# Fitting a minibinder to a methyltransferase DNA-binding domain

The surface this binder covers is mostly helical: a hydrophobic patch of phenylalanine, leucine and alanine, bordered by positively charged side chains and loops. It belongs to a methylated-DNA-[protein]-cysteine S-methyltransferase DNA binding domain-containing protein from the Microgenomates group.

Target sequence: MPHLKNPGLFEKVYKIVRTIPKGKVATYGQIAEILGTRDARKVGFALHANRDPNIPCHRVVSKEGQVAVNYAFGGGWKEQKRRLVKEGIGFKDLPRGKAGEMHVDLEKHLWTPEI

The binder has 70 residues and meets the target with three helices.

Starting binder sequence: MNMTKEERKAFLKRALKAMKRLHELMQNGEGGPEAQELWRLLEAMLDITWEMPDDPDPEVEREFRDFFGL

In silico complex, binder last:
């Protein structure tokens, strides 16, 4: 029996993330719910451990639409934002500097996956 | 094999510490043996957390929020 057929948590997360369309974002909680858990922290670990640039982890944001302060591929939240903007993702014009710059306009860009 | 609440808290904090170290290594381009060991360790630890009860600890939640922005 080839026990290599049981993907770990990280690969399960990446499989879902690959399905997020360009121009959309998902929240950590949405990914966790699809996995059958209420614990979004597991998703956070997987995304921050990602070493494959072809997995669109930049399309995952917080419940409020915030990009990750410690984005995995270097350059921090600005790099994640750069990748999202390249895909047509809009950000909110909030008053306080970097905090406002870090929030995706979820009303326009939140992914609504089919069951 | 049932971990106590304090053991689960310590386990999650160790996982976060390992994640912070892995992140540091990746940011510095140090994807060698230590980074690979940490990646494998984290995946194994997080598979175990899948079976943990959903009883969040405020200190752990704060630390996770600070690092992940959740």
């Amino acid at each position: 029996m080839p026990h290599l057929k049981n993907p770990g948590l990280f690969e399960k997360v990446y499989k879902i993330v690959r399905t997020i369309p360009k121009g959309k974002v998902a929240t950590y909680g949405q990914i966790a719910e699809i996995l059958g858990t209420r614990d979004a922290r597991k998703v956070g670990f997987a995304l921050h451990a990602n070493r494959d640039p072809n997995i669109p982890c930049h399309r995952v944001v917080s419940k409020e639409g915030q990009v990750a302060v410690n984005y995995a591929f270097g350059g921090g939240w600005k790099e994640q934002k750069r990748r999202l903007v390249k895909e047509g993702i809009g950000f909110k014009d909030l008053p306080r500097g970097k905090a406002g710059e870090m929030h995706v306009d979820l009303e326009k860009h939140l992914w609504t996956p089919e069951i | 094999m049932n971990m106590t609440k304090e053991e689960r808290k310590a386990f999650l904090k160790r996982a976060l510490k390992a994640m912070k170290r892995l992140h540091e290594l990746m940011q510095n381009g140090e994807g060698g043996p230590e980074a690979q060991e940490l990646w494998r360790l984290l995946e194994a630890m997080l598979d175990i957390t899948w079976e943990m009860p959903d009883d969040p600890d405020p200190e752990v939640e704060r630390e996770f929020r600070d690092f992940f922005g959740l």

All structures and binding outcomes here are computed predictions, with no laboratory measurement behind them. Each trial mutates the parent sequence, meaning the best binder so far, and is compared with it. Target residues are always identified as such; all others belong to the binder.

## Trial 1

Q: Leu22 in helix 1 touches target Ala49, while Phe68 in helix 3 lies against target Gly44, Phe45 and His48. What does p.Leu22Ala + p.Phe68Tyr do?

A: Computed binding goes down, and the parent sequence stays. The complex cannot be modelled reliably, so the new contacts are unknown, and either mutation could be responsible.

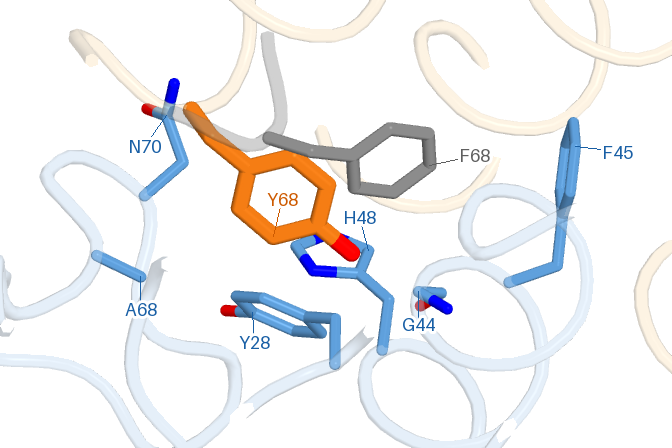
The p.Phe68Tyr site, with the old side chain gray, the new one orange, and target residues including Gly44, Phe45 and His48 blue. The close-ups each come from a single predicted structure, whose polar contacts are dashed; only those that persist from model to model count as bonds in the text.

## Trial 2

Q: The backbone of loop residue Gly31 hydrogen-bonds to target Arg51. How does p.Gly31Asp fare?

A: Predicted binding is about the same, and the mutation is not kept. Asp31 forms a salt bridge with that arginine, perhaps just trading one polar contact for another.

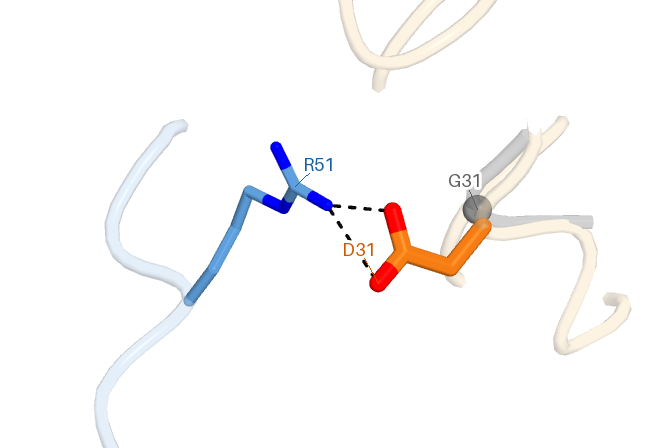
The p.Gly31Asp site beside target Arg51.

## Trial 3

Q: Met26 in helix 1 rests on target Arg51, and Asp47 in helix 2 hydrogen-bonds to the backbone of target Leu9. What follows from p.Met26Trp + p.Asp47Val?

A: Predicted binding is far weaker, so both are dropped. No dependable model of the complex emerges. Valine's side chain cannot hydrogen-bond and tryptophan may be too bulky, but their effects cannot be separated.

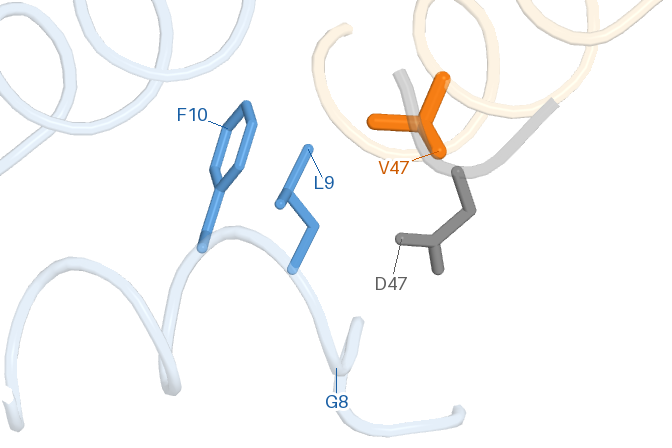
The p.Asp47Val site with target Gly8, Leu9 and Phe10.

## Trial 4

Q: In helix 3, Phe64 contacts target Arg41 and Phe45, and Phe68 covers target Gly44, Phe45 and His48. What happens with p.Phe64Val + p.Phe68Tyr?

A: Computed binding goes down, and the parent sequence stands. The binder's placement is too uncertain for contacts to explain why.

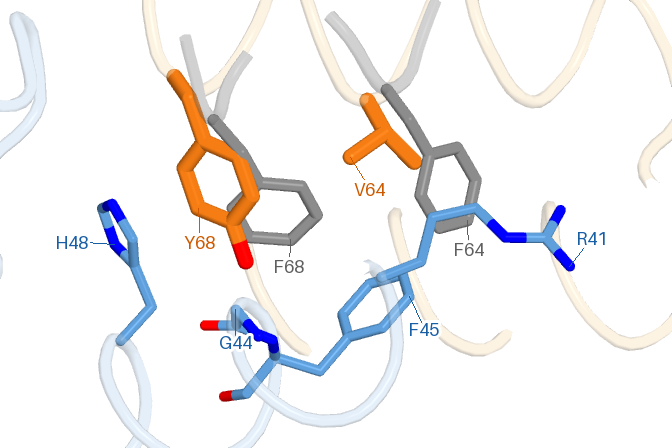
The p.Phe64Val + p.Phe68Tyr sites with target Arg41, Gly44, Phe45 and His48.

## Trial 5

Q: His23 in helix 1 touches target Asn70, and Phe68 still sits against target Gly44, Phe45 and His48. How does p.His23Gln + p.Phe68Ser compare?

A: The pair weakens predicted binding and is discarded. Serine would plausibly leave the ring's space unfilled, but there is no trustworthy structure, and Gln23 may contribute too.

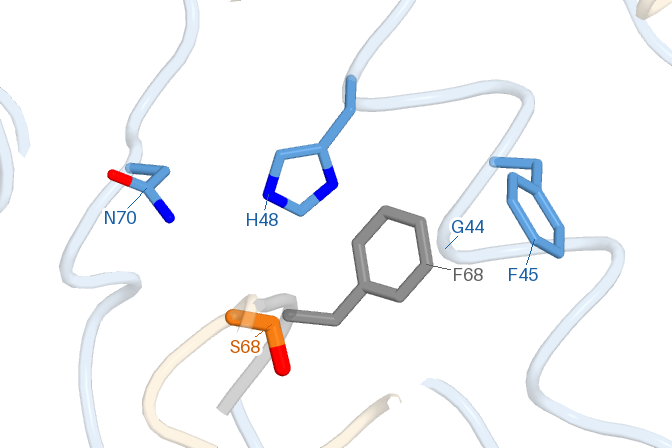
The p.Phe68Ser site with target Gly44, Phe45, His48 and Asn70.

## Trial 6

Q: Thr49 in helix 2 hydrogen-bonds through its backbone to target Lys42. What does p.Thr49Trp do?

A: Computed binding goes up sharply, and this becomes the parent sequence. Trp49 lies against target Arg41, Lys42 and Phase45. Its broad ring probably suits a spot where an aromatic residue adjoins two long, positively charged side chains. Elsewhere, His23 gains packing and a hydrogen bond with target His48, while Leu22 loses target Ala49 and Phe64 loses target Phe45.

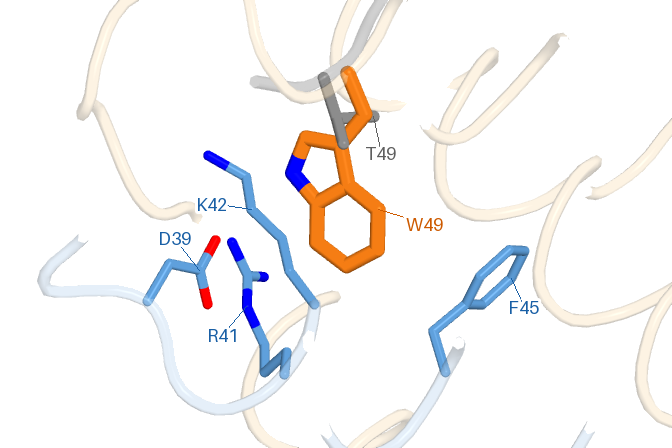
The p.Thr49Trp site with target Asp39, Arg41, Lys42 and Phase45.

## Trial 7

Q: Glu61 in helix 3 now only grazes target Arg41, and loop residue Gly69 scarcely reaches target Tyr28 and Ser62. What comes of p.Glu61Val + p.Gly69Ala?

A: Predicted binding holds level, so neither is kept. Val61 also only grazes the arginine, while Ala69 meets target Val69, apparently for little net benefit.

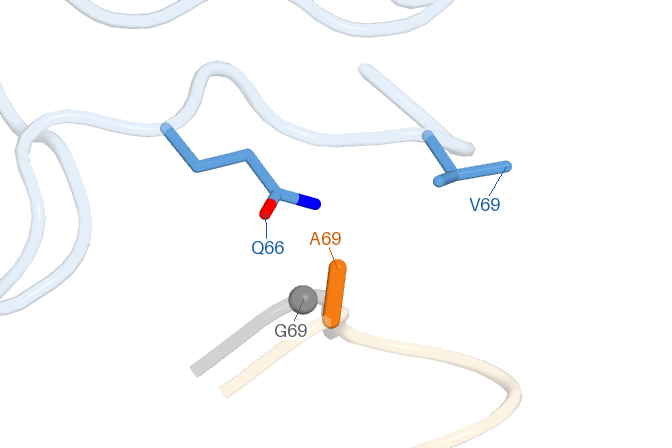
The p.Gly69Ala site with target Gln66 and Val69.

## Trial 8

Q: Phe68 sets its ring against target Gly44, Phe45 and His48. How does p.Phe68Arg fare?

A: Predicted binding is weaker, and Phe68 stays. Arg68 hydrogen-bonds to target Tyr28 and His48 and still leans on the latter, but loses target Gly44 and Phe45. The polar bonds seem a poor exchange for nonpolar packing.

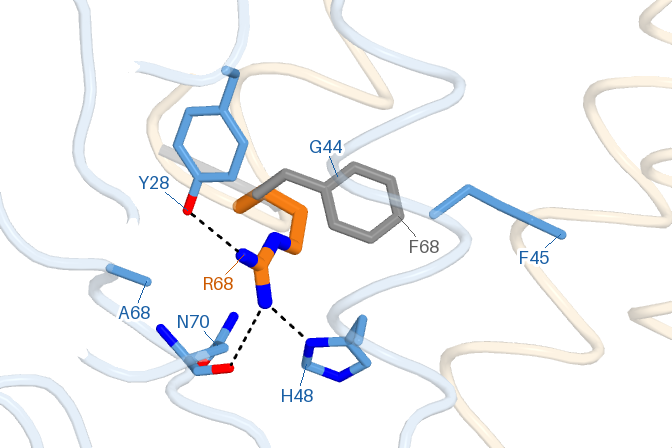
The p.Phe68Arg site with target residues including Tyr28, Gly44, Phe45 and His48.

## Trial 9

Q: Phe67 in helix 3 touches target His48 and Asn70, and its backbone hydrogen-bonds to the latter. What happens with p.Phe67Leu?

A: Computed binding hardly moves, leaving the parent sequence in place. Leu67 keeps only the backbone bond. The ring may be dispensable, or new hydrogen bonds elsewhere, such as from Gln36 to target Arg51, may compensate.

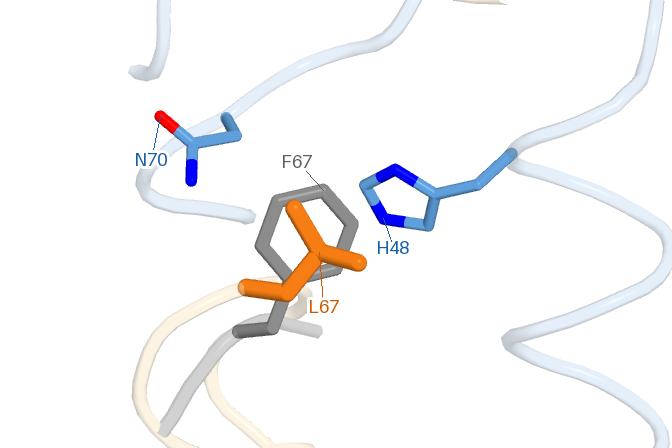
The p.Phe67Leu site with target His48 and Asn70.

## Trial 10

Q: His23 contacts target His48 and Asn70, hydrogen-bonding to the former, while Gln36 in helix 2 brushes target Arg51. What does p.His23Asn + p.Gln36Trp do?

A: Predicted binding is essentially unchanged, and the pair is set aside. Asn23 hardly reaches target His48, whereas Trp36 settles against target Arg51. A loss and a gain may cancel, or both may be minor.

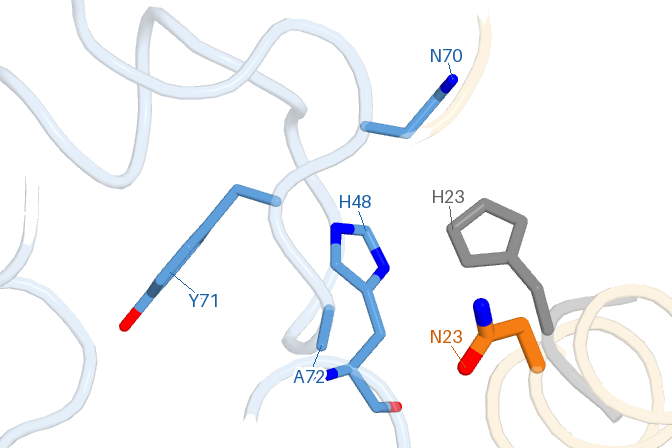
The p.His23Asn site with target His48, Asn70, Tyr71 and Ala72.

## Trial 11

Q: Trp39 in helix 2 contacts target Phe10, Ala49 and Arg51, and hydrogen-bonds to that alanine's backbone. How does p.Trp39Met compare?

A: Predicted binding is stronger, and Met39 joins the parent sequence. It retains only the contact with target Arg51, so the contacts do not explain the gain. A slimmer, flexible side chain may simply fit more easily.

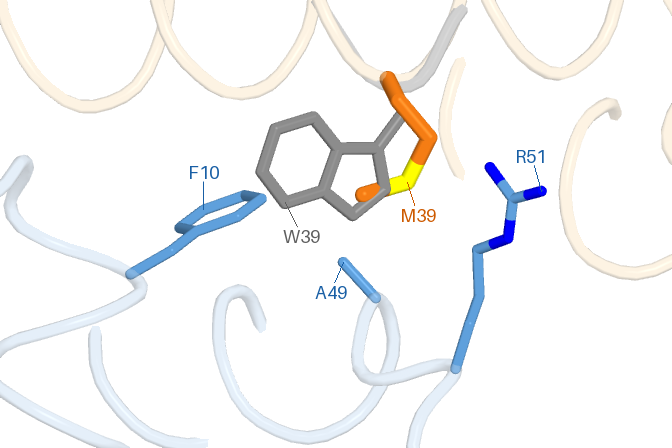
The p.Trp39Met site with target Phe10, Ala49 and Arg51.

## Trial 12

Q: Phe68 again starts against target Gly44, Phe45 and His48. What does p.Phe68Tyr do alone?

A: Computed binding goes down, so the mutation is dropped. Tyr68 keeps target Gly44 and His48 but loses target Phe45, as arginine did, and Leu70 loses target Ala40. The added hydroxyl may shift the ring out of a snug fit.

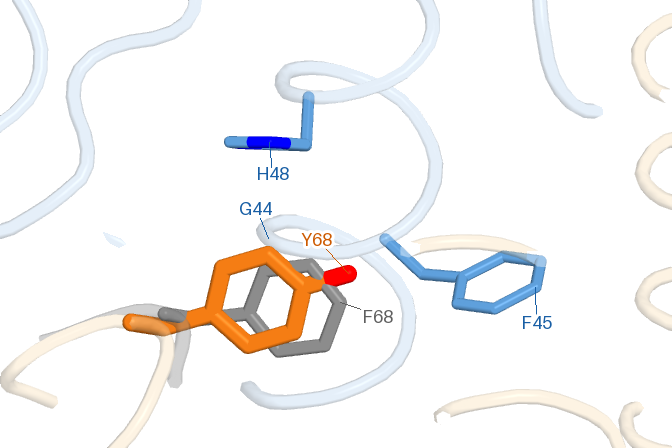
The p.Phe68Tyr site with target Gly44, Phe45 and His48.

## Trial 13

Q: His23 rests against target His48 and Asn70, with a hydrogen bond to the histidine. What follows from p.His23Glu?

A: Predicted binding weakens, and His23 stays. Glu23 hydrogen-bonds to both target residues but no longer packs against them, and Phe67 loses its packing with target Asn70. Since neutral asparagine was tolerated in trial 10, albeit in a pair, the cost may come from partly burying a charge.

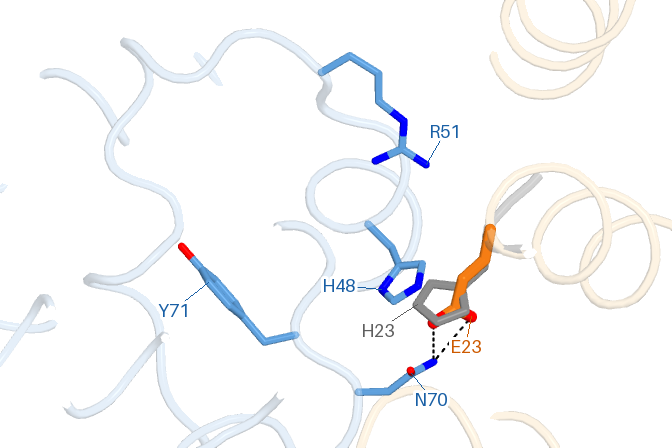
The p.His23Glu site with target His48, Arg51, Asn70 and Tyr71.

## Trial 14

Q: Phe64 now leans on target Arg41. How does p.Phe64Leu fare?

A: Computed binding stays about level, and the parent sequence is retained. Leu64 makes no lasting target contact, suggesting the ring adds little here. His23 and Phe67 also lose target His48, while Leu22 gains target Ala49 and Arg51.

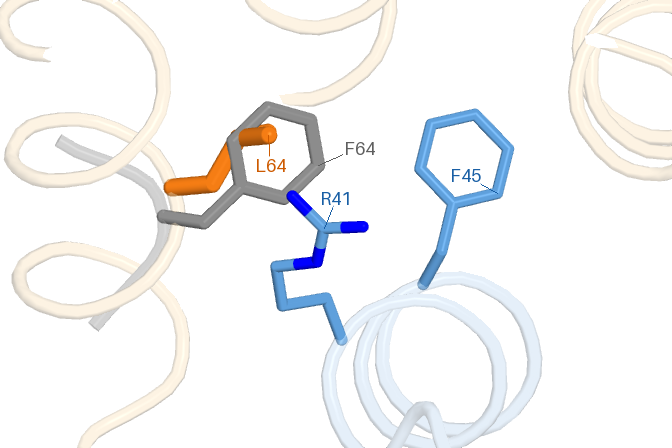
The p.Phe64Leu site with target Arg41 and Phe45.

## Trial 15

Q: Trp49 spans target Arg41, Lys42 and Phase45. What happens with p.Trp49Tyr?

A: Predicted binding is weaker, so tryptophan remains. Tyr49 hydrogen-bonds to target Asp39 and Arg41 and still lies along target Arg41 and Lys42. It no longer covers target Phe45, a loss the new bonds apparently cannot offset.

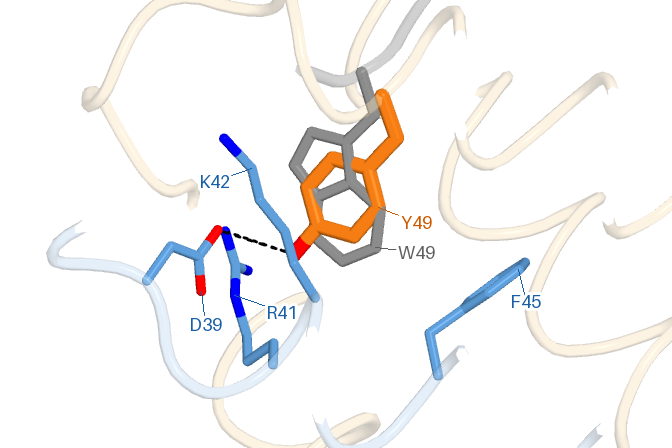
The p.Trp49Tyr site with target Asp39, Arg41, Lys42 and Phe45.

## Trial 16

Q: Leu46 in helix 2 sits among target Leu9, Phe10, Lys42 and Phe45, and Phe68 meets target Gly44, Phe45 and His48. What does p.Leu46Phe + p.Phe68Val do?

A: Computed binding goes down, and neither is kept. Phe46 keeps leucine's contacts and adds target Ala46. Val68 touches target Tyr28, Gly44 and His48 but misses target Phe45. That echoes trials 8 and 12, although crowding by Phe46 could also matter.

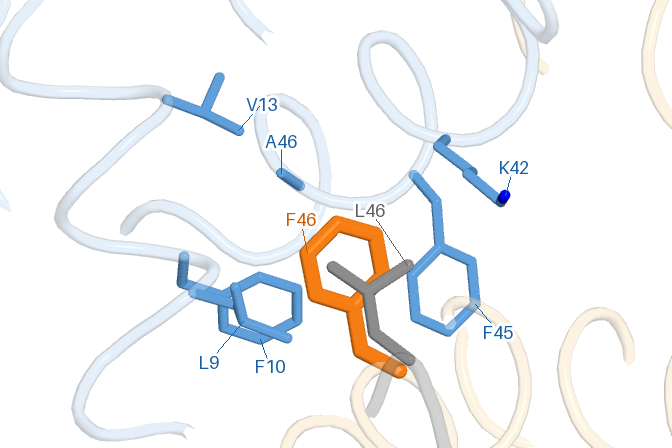
The p.Leu46Phe site with target residues including Leu9, Phe10, Phe45 and Ala46.

## Trial 17

Q: Glu61 makes only glancing contact with target Arg41. How does p.Glu61Asp compare?

A: There is no real change in predicted binding, and Glu61 stays. Asp61 forms a salt bridge with that arginine, but with valine also tolerated in trial 7, this position seems to matter little.

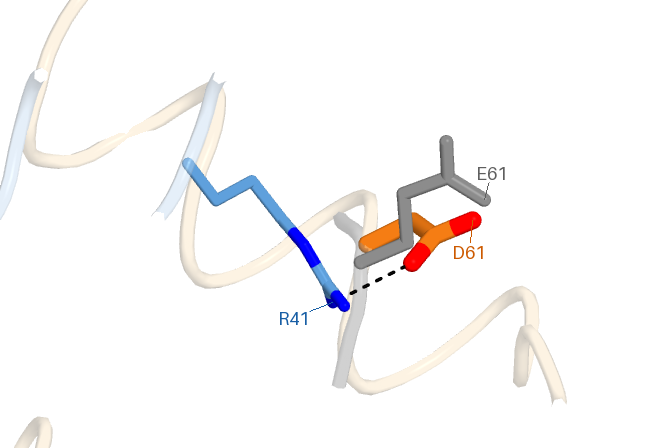
The p.Glu61Asp site beside target Arg41.

## Trial 18

Q: Trp49 lies across target Arg41, Lys42 and Phe45. What comes of p.Trp49His?

A: Computed binding goes down steeply, and the parent sequence stands. His49 merely skims target Lys42, and Leu46 loses its contact with that lysine. The smaller, more polar ring probably cannot span the surface that tryptophan covers and tyrosine partly covers.

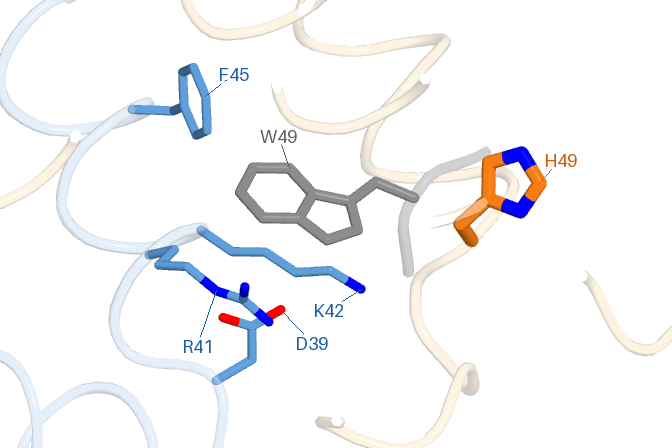
The p.Trp49His site with target Asp39, Arg41, Lys42 and Phe45.

## Trial 19

Q: In the current parent sequence, loop residues Gly31 and Pro56 have no persistent target contact. What does p.Gly31Asp + p.Pro56Met do?

A: Predicted binding is stronger, and both are carried forward. Asp31 forms a salt bridge with target Arg51, and Met56 rests against target Arg41. Among other shifts, Met39 reaches target Tyr14 and Glu61 pairs with target Arg41. Engaging both arginines may help, but neither mutation can take the credit: p.Gly31Asp alone was neutral, though in a different parent sequence.

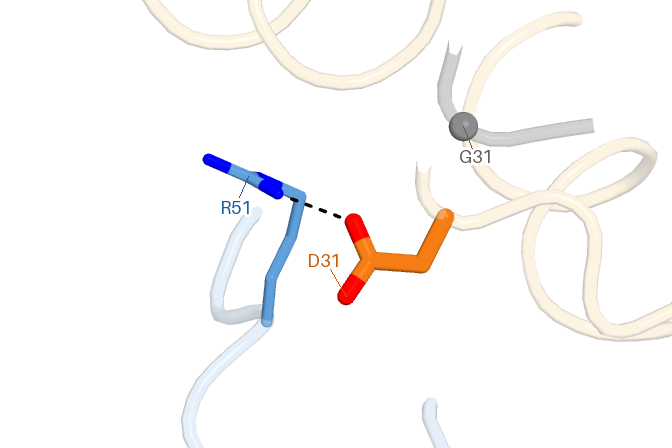
The p.Gly31Asp site with target Arg51.

## What the predictions favor

The best design overall is p.Gly31Asp + p.Trp39Met + p.Thr49Trp + p.Pro56Met. Its interface is confidently modelled, and its predicted binding is far stronger than that of the start.

Final binder sequence: MNMTKEERKAFLKRALKAMKRLHELMQNGEDGPEAQELMRLLEAMLDIWWEMPDDMDPEVEREFRDFFGL

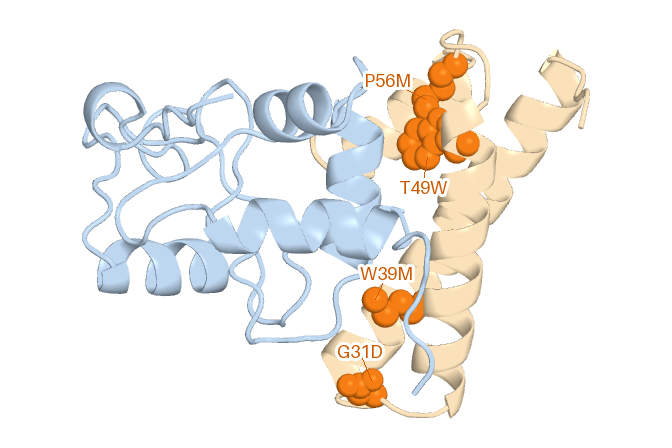
The final complex, with the target pale blue, the binder pale orange, and side chains that differ from the start as orange spheres.

Above all, the predictions favor nonpolar coverage of target Phe45, with tryptophan at binder position 49 and phenylalanine at 68. Ala15, Met19, Leu42 and Leu46 surround the same ring, and the last two also reach target Phe10, though none of these four is tested alone.

At the edges, the predictions favor methionine over tryptophan at 39, and Asp31 together with Met56, facing target Arg51 and Arg41 respectively. Binder positions 61, 64 and 67 tolerate the substitutions tried.

They disfavor smaller side chains at 49, tyrosine or arginine at 68, and glutamate at 23. The trade to avoid is giving up packing against target Phe45 for extra hydrogen bonds, which leaves predicted binding weaker.